Biochemist: The target is a phage baseplate plug family protein from Enterobacterales: MTSSVSRLPLTTENQEFDSSISGVTYKFRLLWRGEFWTLDMMDSSGDAIINGIPLVTGVDLLGQYAHLSLGFSLYVINSTGDDDPTDTTLGVTSNLYIVTE

The starting antibody Fv, numbered sequentially along its heavy (HC) and light (LC) chains, is: VH: EVQLVQSGAEVKKPGASVKVSCEASGYSLNDYPINWVRQATGQGPEWMGWMFAALGRTGYAQKFQGRVTLTGDTSISTAYMELSSLRSEDTAVYYCAREEVDPETGNFEYFDLWGRGTLVTVSS VL: DIVMTQSPSILSASVGDRVTITCRASQTISTDLAWYQQKPAEAPKLLIYKASTLQSGVPSRFSGSGSGTEFTLTISSLQPDDFGIYYCQQYYTNTRNFGQGTKVEIK

Here is the predicted structure of the unmutated complex.
């Protein structure tokens, strides 16, 4: 069995995009809240699945949502340390990864 | 400048283990997976597995499952491949290779950077 | 696992010749194919990715084409530095299968 990892191509600006994960299309929205980023995850119709997930480095952002059986994990990794992403580091030194099993 | 530096050649007896190191220089091991590929004389390359040290994730080719262990130490920017229960058919050059990311899709794809290889000879 | 089959196994050619190497996948891999060159006692070197895109620093005499299951590497005018072994590799799946190789040798 082999894990799959991909990196979401993020920028340092508020953004919204679609991503296909294991054949399922999701809509993601990244919003800078002045001190931290949040992630919203929606289905292909735009209906909310999870809103307001804070981007925190080094943990599965979906860890509390195992009951949704999404089939993937989300991690923020900072290549230069353990700080959370800022409005100058998201998509630069702090990257968001999708991990599927 | 940007390179993968592998440990030196090894000579082993059947039944032993070998641990090959691969140091990433000029880039962060936290940003890219490392793959391990071996090549016996006169044969094509054979993929063994991959490891993404920053995420603690690994994947192994079915042929090597249970005999190979891939690890990494990001503090010294070094990946390791350990192959146990060695046999004569494990005699090969072992390469580490970096997997490049497609900036548009985010997928990790082809091997753009290779180490020079580590010869492991298993003989009785 | 996806079986990658290269042809020919050995290709004898002279400097200046046009050389064509074929790689066939046992199932569709879209355009997720790379070509590597390996010289004696060296690691493989990436030449082409996404079936047809040249890696930076690779001479323009190299070109690739194909999609799905059939792929071709072409060297338009063989140079002395081009003798060696060429491998295709699929990266459509995580198993990263390589072809058996095509040796290009001097006639």
């Amino acid at each position: 069995m082999t894990s799959s990892v991909s990196r979401l191509p993020l920028t340092t600006e508020n953004q919204e995009f679609d991503s296909s994960i294991s054949g399922v299309t999701y809509k993601f929205r990244l919003l800078w809240r002045g001190e931290f980023w949040t992630l919203d995850m929606m289905d292909s119709s735009g209906d909310a699945i999870i809103n307001g997930i804070p981007l925190v480095t080094g943990v599965d952002l979906l860890g509390q949502y195992a009951h949704l059986s999404l089939g993937f994990s989300l991690y923020v990794i900072n290549s230069t340390g353990d700080d959370d992403p800022t409005d100058t580091t998201l998509g630069v030194t702090s990257n968001l990864y999708i991990v599927t099993e | 400048e940007v390179q993968l530096v592998q440990s030196g050649a090894e000579v082993k007896k059947p039944g032993a283990s070998v641990k090959v190191s691969c140091e990433a220089s000029g880039y962060s091991l936290n940003d890219y997976p490392i793959n391990w590929v071996r090549q016996a004389t006169g044969q094509g390359p054979e993929w063994m597995g991959w490891m993404f040290a920053a995420l603690g994730r690994t994947g192994y080719a079915q042929k090597f499952q249970g005999r190979v262990t891939l690890t990494g130490d990001t503090s010294i920017s070094t990946a390791y491949m350990e192959l146990s229960s060695l046999r004569s058919e494990d005699t090969a050059v072992y390469y580490c290779a970096r997997e490049e990311v497609d900036p548009e899709t985010g997928n990790f794809e082809y091997f753009d950077l290779w180490g020079r290889g580590t010869l492991v000879t298993v003989s009785s | 696992d996806i079986v990658m089959t290269q042809s020919p196994s050995i290709l004898s050619a002279s400097v200046g010749d046009r050389v064509t190497i074929t790689c066939r996948a046992s199932q569709t891999i879209s355009t997720d194919l790379a070509w590597y060159q390996q010289k004696p006692a060296e690691a493989p070197k990436l030449l082409i990715y996404k079936a047809s895109t040249l890696q930076s620093g690779v001479p323009s005499r190299f070109s690739g084409s194909g999609s799905g299951t059939e792929f071709t590497l072409t060297i338009s005018s063989l140079q002395p530095d081009d003798f060696g072994i060429y491998y295709c590799q699929q990266y459509y799946t995580n198993t990263r299968n390589f072809g058996q190789g095509t040796k290009v040798e001097i006639k």

Structural biologist: Every structure and outcome here is a computed prediction, plausible but unverified by measurement.

Biochemist: Is the HC Pro33His variant predicted to improve on the starting design?

Structural biologist: Yes, an improvement, and it becomes the baseline. In CDR-H1, proline makes no steady target contact, whereas histidine rests against target Val5 and hydrogen-bonds to its backbone. HC Arg57 also reaches Val5, while HC Leu55 loses target Val5 and Tyr97. The gain probably comes from giving that strand's backbone a polar partner.

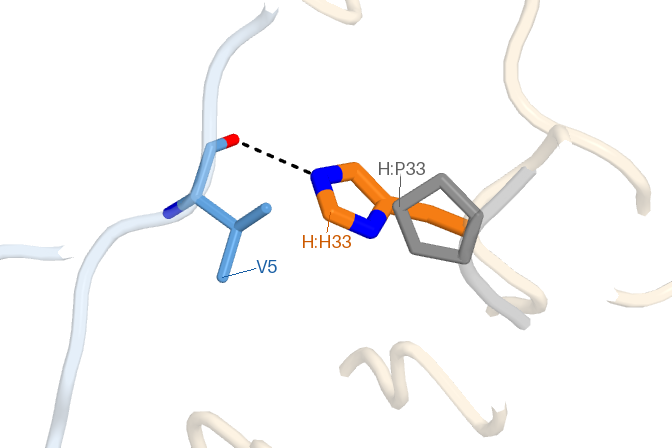
HC Pro33His beside target Val5, with the old side chain gray, the new one orange and the target blue. Here and below, any dashes link polar atoms that lie close in one sampled model; the description keeps to bonds found in a majority of the models.

Biochemist: Give me a call on HC Glu109Asp: keep, cut, or indifferent?

Structural biologist: Cut; predicted binding worsens sharply. This CDR-H3 swap keeps the charge and shortens the side chain by one carbon. Neither residue steadily touches the target, so the contacts don't explain the loss.

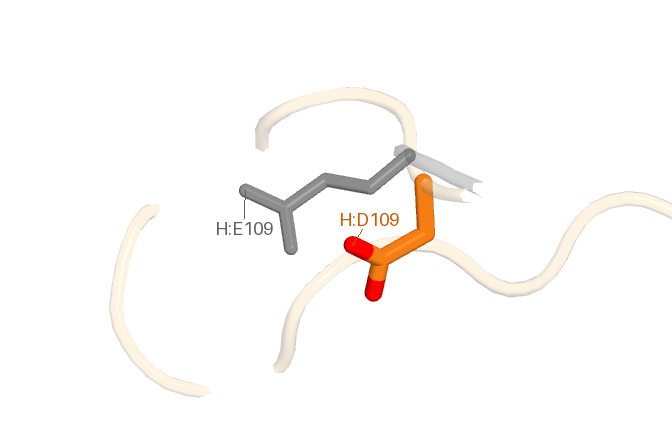
HC Glu109Asp, with no target residue close enough to draw.

Biochemist: Rate HC Asp31Tyr, Glu104Ile and Phe108Tyr together as positive, negative, or null for predicted affinity.

Structural biologist: Strongly negative, most likely. In the baseline, HC Asp31 hydrogen-bonds to target Ser79 and, through its backbone, Arg7. In CDR-H3, HC Glu104 grazes target Pro9, and HC Phe108 lies against target Ser6 and Tyr97. The variant cannot be placed reliably, and no single swap can be blamed.

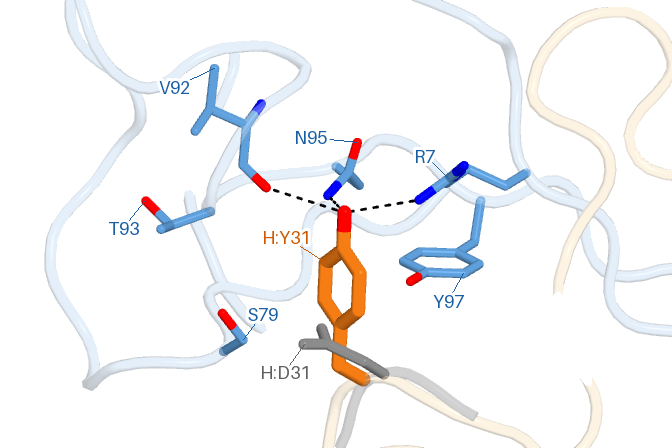
HC Asp31Tyr with target residues including Arg7, Ser79 and Tyr97.

Biochemist: Do HC Asn30Trp, Phe52Asp and Glu104Trp together weaken predicted binding?

Structural biologist: Yes, greatly. HC Asn30 normally meets target Ser79, and HC Phe52, in CDR-H2, covers target Val5 and Tyr97. A charge on that hydrophobic patch could be costly, as could two bulky tryptophans, but there is no dependable bound structure to check.

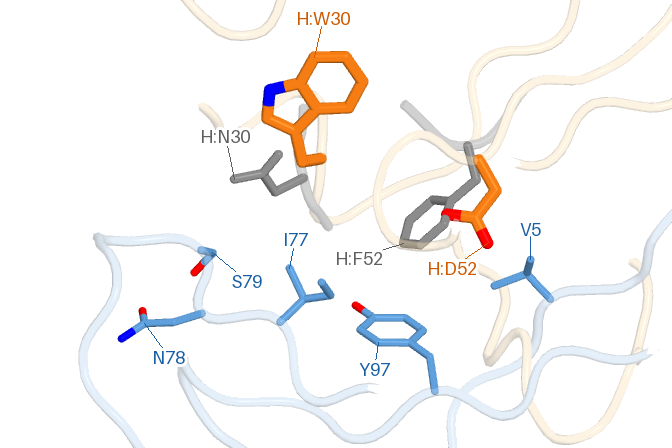
HC Asn30Trp and Phe52Asp laid onto the baseline pose, near target Val5, Ile77, Ser79 and Tyr97.

Biochemist: Is LC Thr53Ser expected to improve on the baseline?

Structural biologist: No, roughly equal, so it is not kept. This CDR-L2 position has no lasting target contact with or without threonine's methyl group. LC Asn94 picks up target Thr2, to no evident benefit.

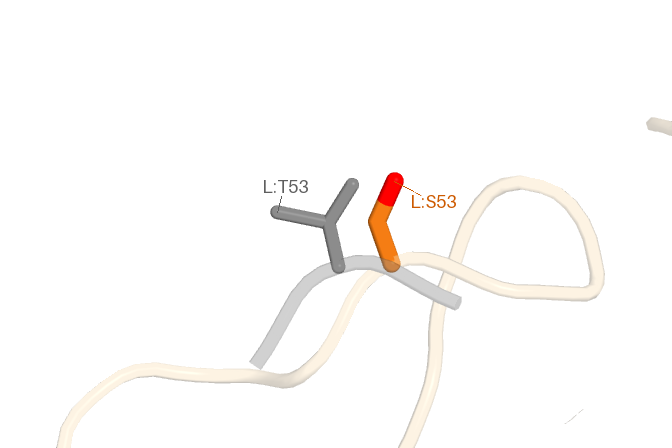
LC Thr53Ser, with no target residue within drawing range.

Biochemist: Keep, cut, or indifferent on HC Phe52Leu, Leu55Gly and Val101Met together?

Structural biologist: Cut; modelled binding is far worse. The swaps remove the ring over target Val5 and Tyr97, delete the side chain against target Tyr75 and Ile77, and lengthen the one beside target Arg7. Lost hydrophobic packing is a plausible cause, though the variant's placement is uncertain.

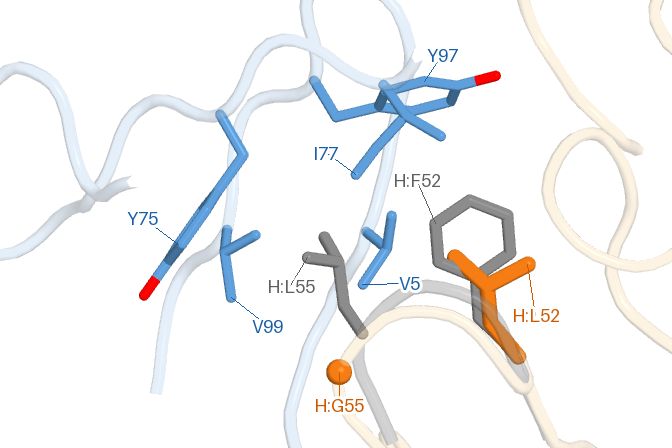
HC Leu55Gly and Phe52Leu laid onto the baseline pose, near target Val5, Tyr75, Ile77 and Tyr97.

Biochemist: Is HC His33Trp positive, negative, or null for computed affinity?

Structural biologist: Very negative, most likely. Tryptophan touches target Val5 and Tyr97 but gives up the hydrogen bond to Val5. HC Leu55 regains Tyr97, yet HC Gly106 loses its backbone bond with target Arg7, and HC Phe108 leaves target Ser6 and Tyr97. The larger ring may crowd CDR-H3 where histidine fits.

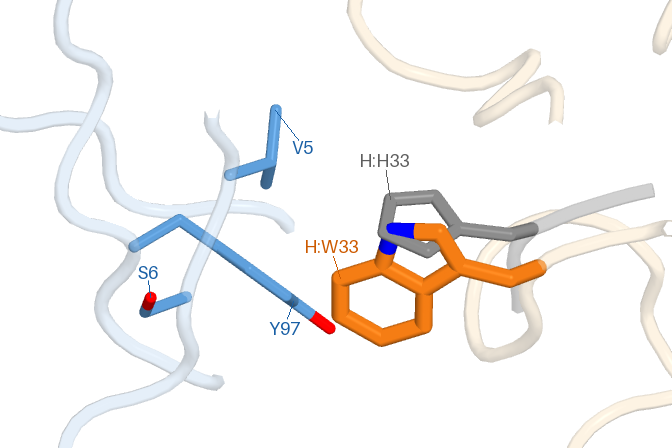
HC His33Trp with target Val5, Ser6 and Tyr97.

Biochemist: Does combining HC Ser28His, Leu55Tyr and Thr58Pro weaken modelled binding?

Structural biologist: Yes, severely, and no trustworthy complex emerges. In the baseline, HC Ser28 hydrogen-bonds to the backbone of target Ser79, HC Leu55 sits on target Tyr75 and Ile77, and HC Thr58 pairs backbones with target Ser3. Proline, rigid and lacking an amide hydrogen, might disturb that pairing, but its effect isn't isolated.

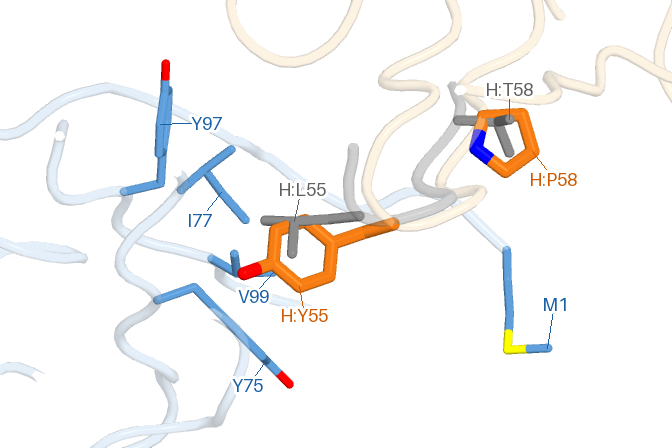
HC Leu55Tyr and Thr58Pro laid onto the baseline pose, near target Met1, Tyr75, Ile77 and Tyr97.

Biochemist: Is HC Gly59Tyr predicted to beat the baseline?

Structural biologist: No, a step backward. This CDR-H2 glycine only brushes target Thr2. Tyrosine settles against it, but HC His33 loses both its hydrogen bond and its packing with target Val5, apparently a poor trade.

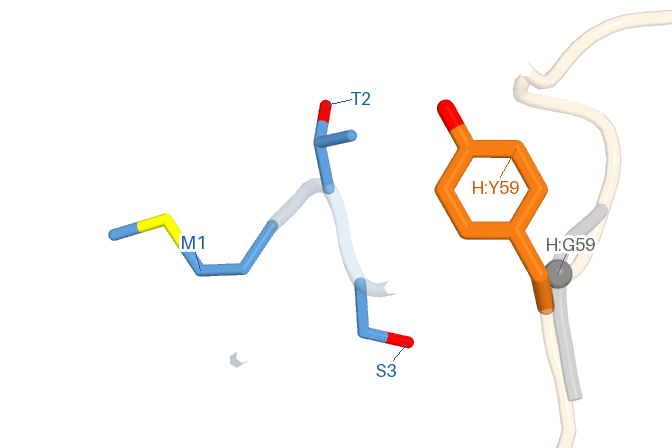
HC Gly59Tyr with target Met1, Thr2 and Ser3.

Biochemist: Your call on HC Phe52Leu, Leu55Phe and Phe108Ile together: keep, cut, or indifferent?

Structural biologist: Cut; expected binding falls steeply, with no convincing bound arrangement. The original residues cover target Val5, Ser6, Tyr75, Ile77 and Tyr97. All the replacements are still hydrophobic, which suggests this surface also demands the right shape.

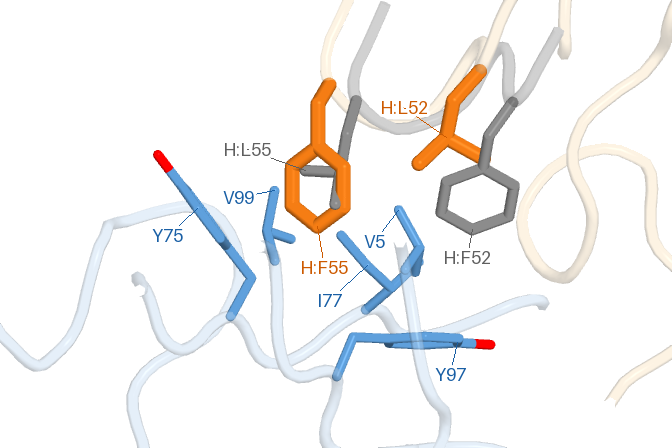
HC Leu55Phe and Phe52Leu with target Val5, Tyr75, Ile77, Tyr97 and Val99.

Biochemist: Rate HC Gly106Phe for predicted affinity: positive, negative, or null?

Structural biologist: Heavily negative, most likely. This CDR-H3 glycine forms a backbone-to-backbone hydrogen bond with target Arg7, and with phenylalanine the antibody has no reliable placement. That close approach may need glycine's small size or flexibility.

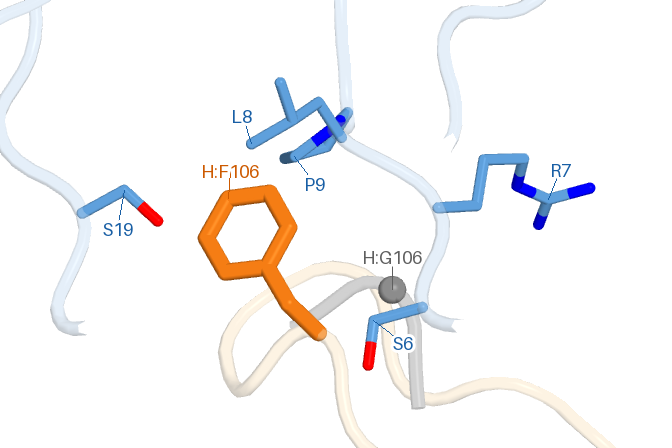
HC Gly106Phe with target Ser6, Arg7, Leu8, Pro9 and Ser19.

Biochemist: Do HC Leu29Ile, HC Glu99Asn and LC Thr93Asp together weaken binding?

Structural biologist: No, they are predicted to strengthen it, and all three join the baseline. They sit in CDR-H1, CDR-H3 and CDR-L3, respectively, without steady target contacts before or after. The contacts don't explain the gain, and no swap can take individual credit.

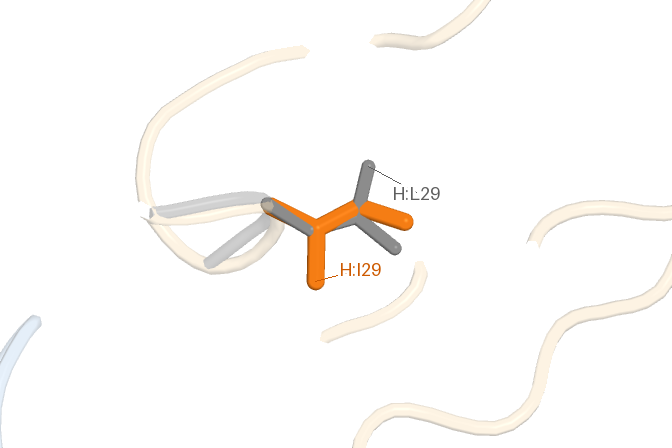
HC Leu29Ile, with no target residue near enough to show.

Biochemist: Is HC Ala53Val a predicted improvement on that baseline?

Structural biologist: Yes, and it is carried forward. Neither residue at this CDR-H2 position holds the target, but HC Asn30 now rests against target Ser79 and hydrogen-bonds to the backbone of target Asn78 and Ser79. Valine's extra bulk may help position the neighboring CDR-H1 loop.

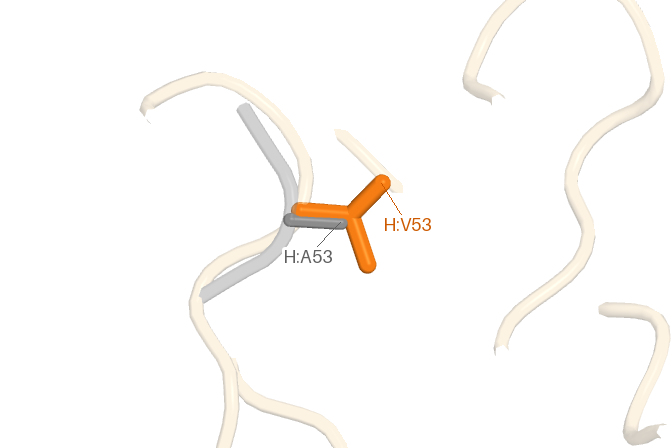
HC Ala53Val, with no target residue close enough to appear.

Biochemist: Keep, cut, or indifferent on HC Pro103Leu?

Structural biologist: Cut; computed binding is much worse. In CDR-H3, proline skims target Pro9, whereas leucine meets target Ser6 and pairs backbones with target Arg7. That arginine also gains a salt bridge to HC Glu100 and a backbone bond to HC Val101. However, HC Asn30 and Asp31 lose their hydrogen bonds to target Ser79, with Asn30 gaining one to target Tyr97. The additions apparently fail to repay a looser grip on Ser79.

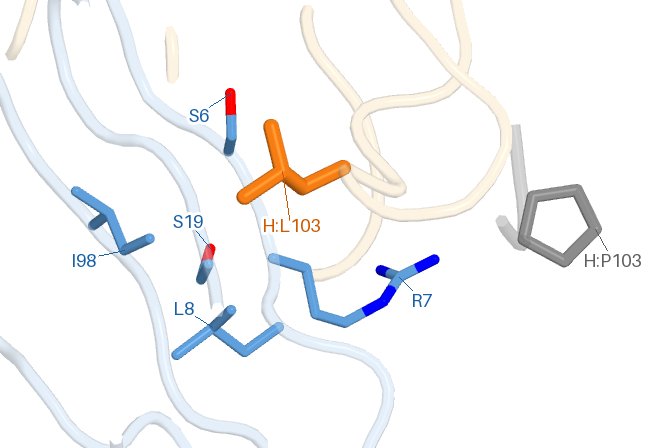
HC Pro103Leu near target Ser6, Arg7 and Leu8, with the old binder laid onto the new pose.

Biochemist: Rate HC Glu104Tyr, Thr105Tyr and Phe108Asn together: positive, negative, or null for modelled affinity?

Structural biologist: Strongly negative, most likely. HC Tyr104 reaches target Leu8, Pro9 and Ser19, but HC Tyr105 loses threonine's faint contacts, and HC Asn108 abandons target Val5, Ser6, Arg7 and Tyr97. The antibody shifts: HC Asp31 gains a salt bridge to Arg7, while HC Ser28 and Asn30 lose bonds to target Ser79 and Asn78, respectively. Losing the aromatic ring may contribute, but the swaps aren't separated.

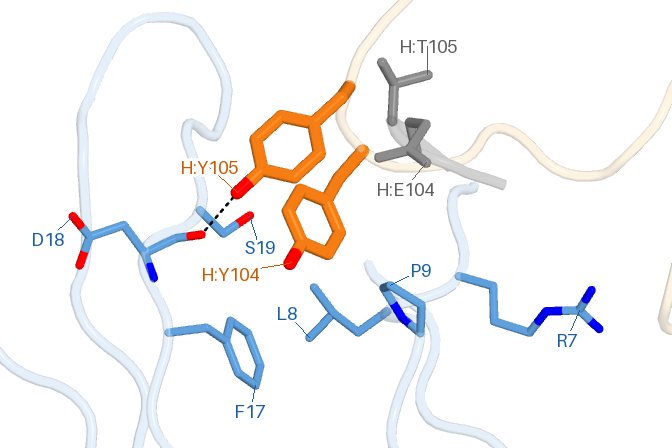
HC Glu104Tyr and Thr105Tyr near target Arg7, Leu8, Pro9 and Ser19, with the old binder laid onto the new pose.

Biochemist: Which design is best overall?

Structural biologist: The one carrying HC Leu29Ile, Pro33His, Ala53Val and Glu99Asn with LC Thr93Asp. It is predicted to be far better than the start, with a confidently modelled interface: VH: EVQLVQSGAEVKKPGASVKVSCEASGYSINDYHINWVRQATGQGPEWMGWMFVALGRTGYAQKFQGRVTLTGDTSISTAYMELSSLRSEDTAVYYCARNEVDPETGNFEYFDLWGRGTLVTVSS VL: DIVMTQSPSILSASVGDRVTITCRASQTISTDLAWYQQKPAEAPKLLIYKASTLQSGVPSRFSGSGSGTEFTLTISSLQPDDFGIYYCQQYYDNTRNFGQGTKVEIK

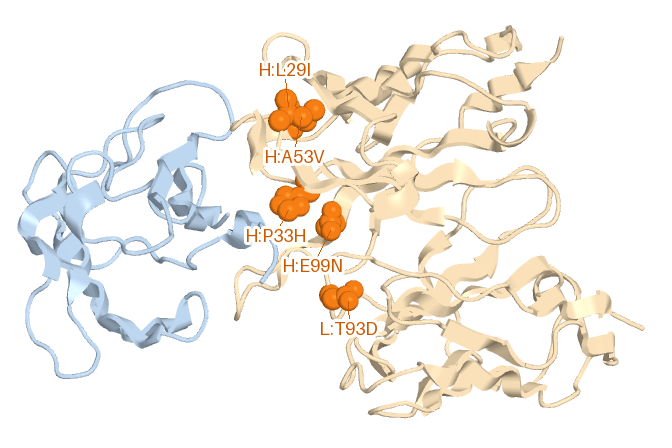
The final complex, with the target pale blue, the binder pale orange and the changed side chains as orange spheres.

Biochemist: What does this target want from a binder?

Structural biologist: The predictions favor well-fitted hydrophobic side chains on its strands: aromatic HC Trp50, Phe52 and Phe108 around target Val5, with the phenylalanines also on Tyr97, and aliphatic HC Ala54 and Leu55 at target Ile77. HC Val101 lies against target Arg7, and positively charged HC Arg57 pairs with target Glu101.

They also favor hydrogen bonds to the target's backbone: histidine at HC 33 for Val5, glycine at HC 106 for Arg7, and small polar HC Ser28 and Asn30 for the Ser79 loop, which HC Asp31 also holds.

They argue against large aromatics at HC 59 or 106, tryptophan at HC 33, leucine at HC 103, and replacing several packing residues at once. New contacts that cost existing hydrogen bonds fare poorly. Positions without target contacts matter too, with valine favored over alanine at HC 53 and glutamate over aspartate at HC 109.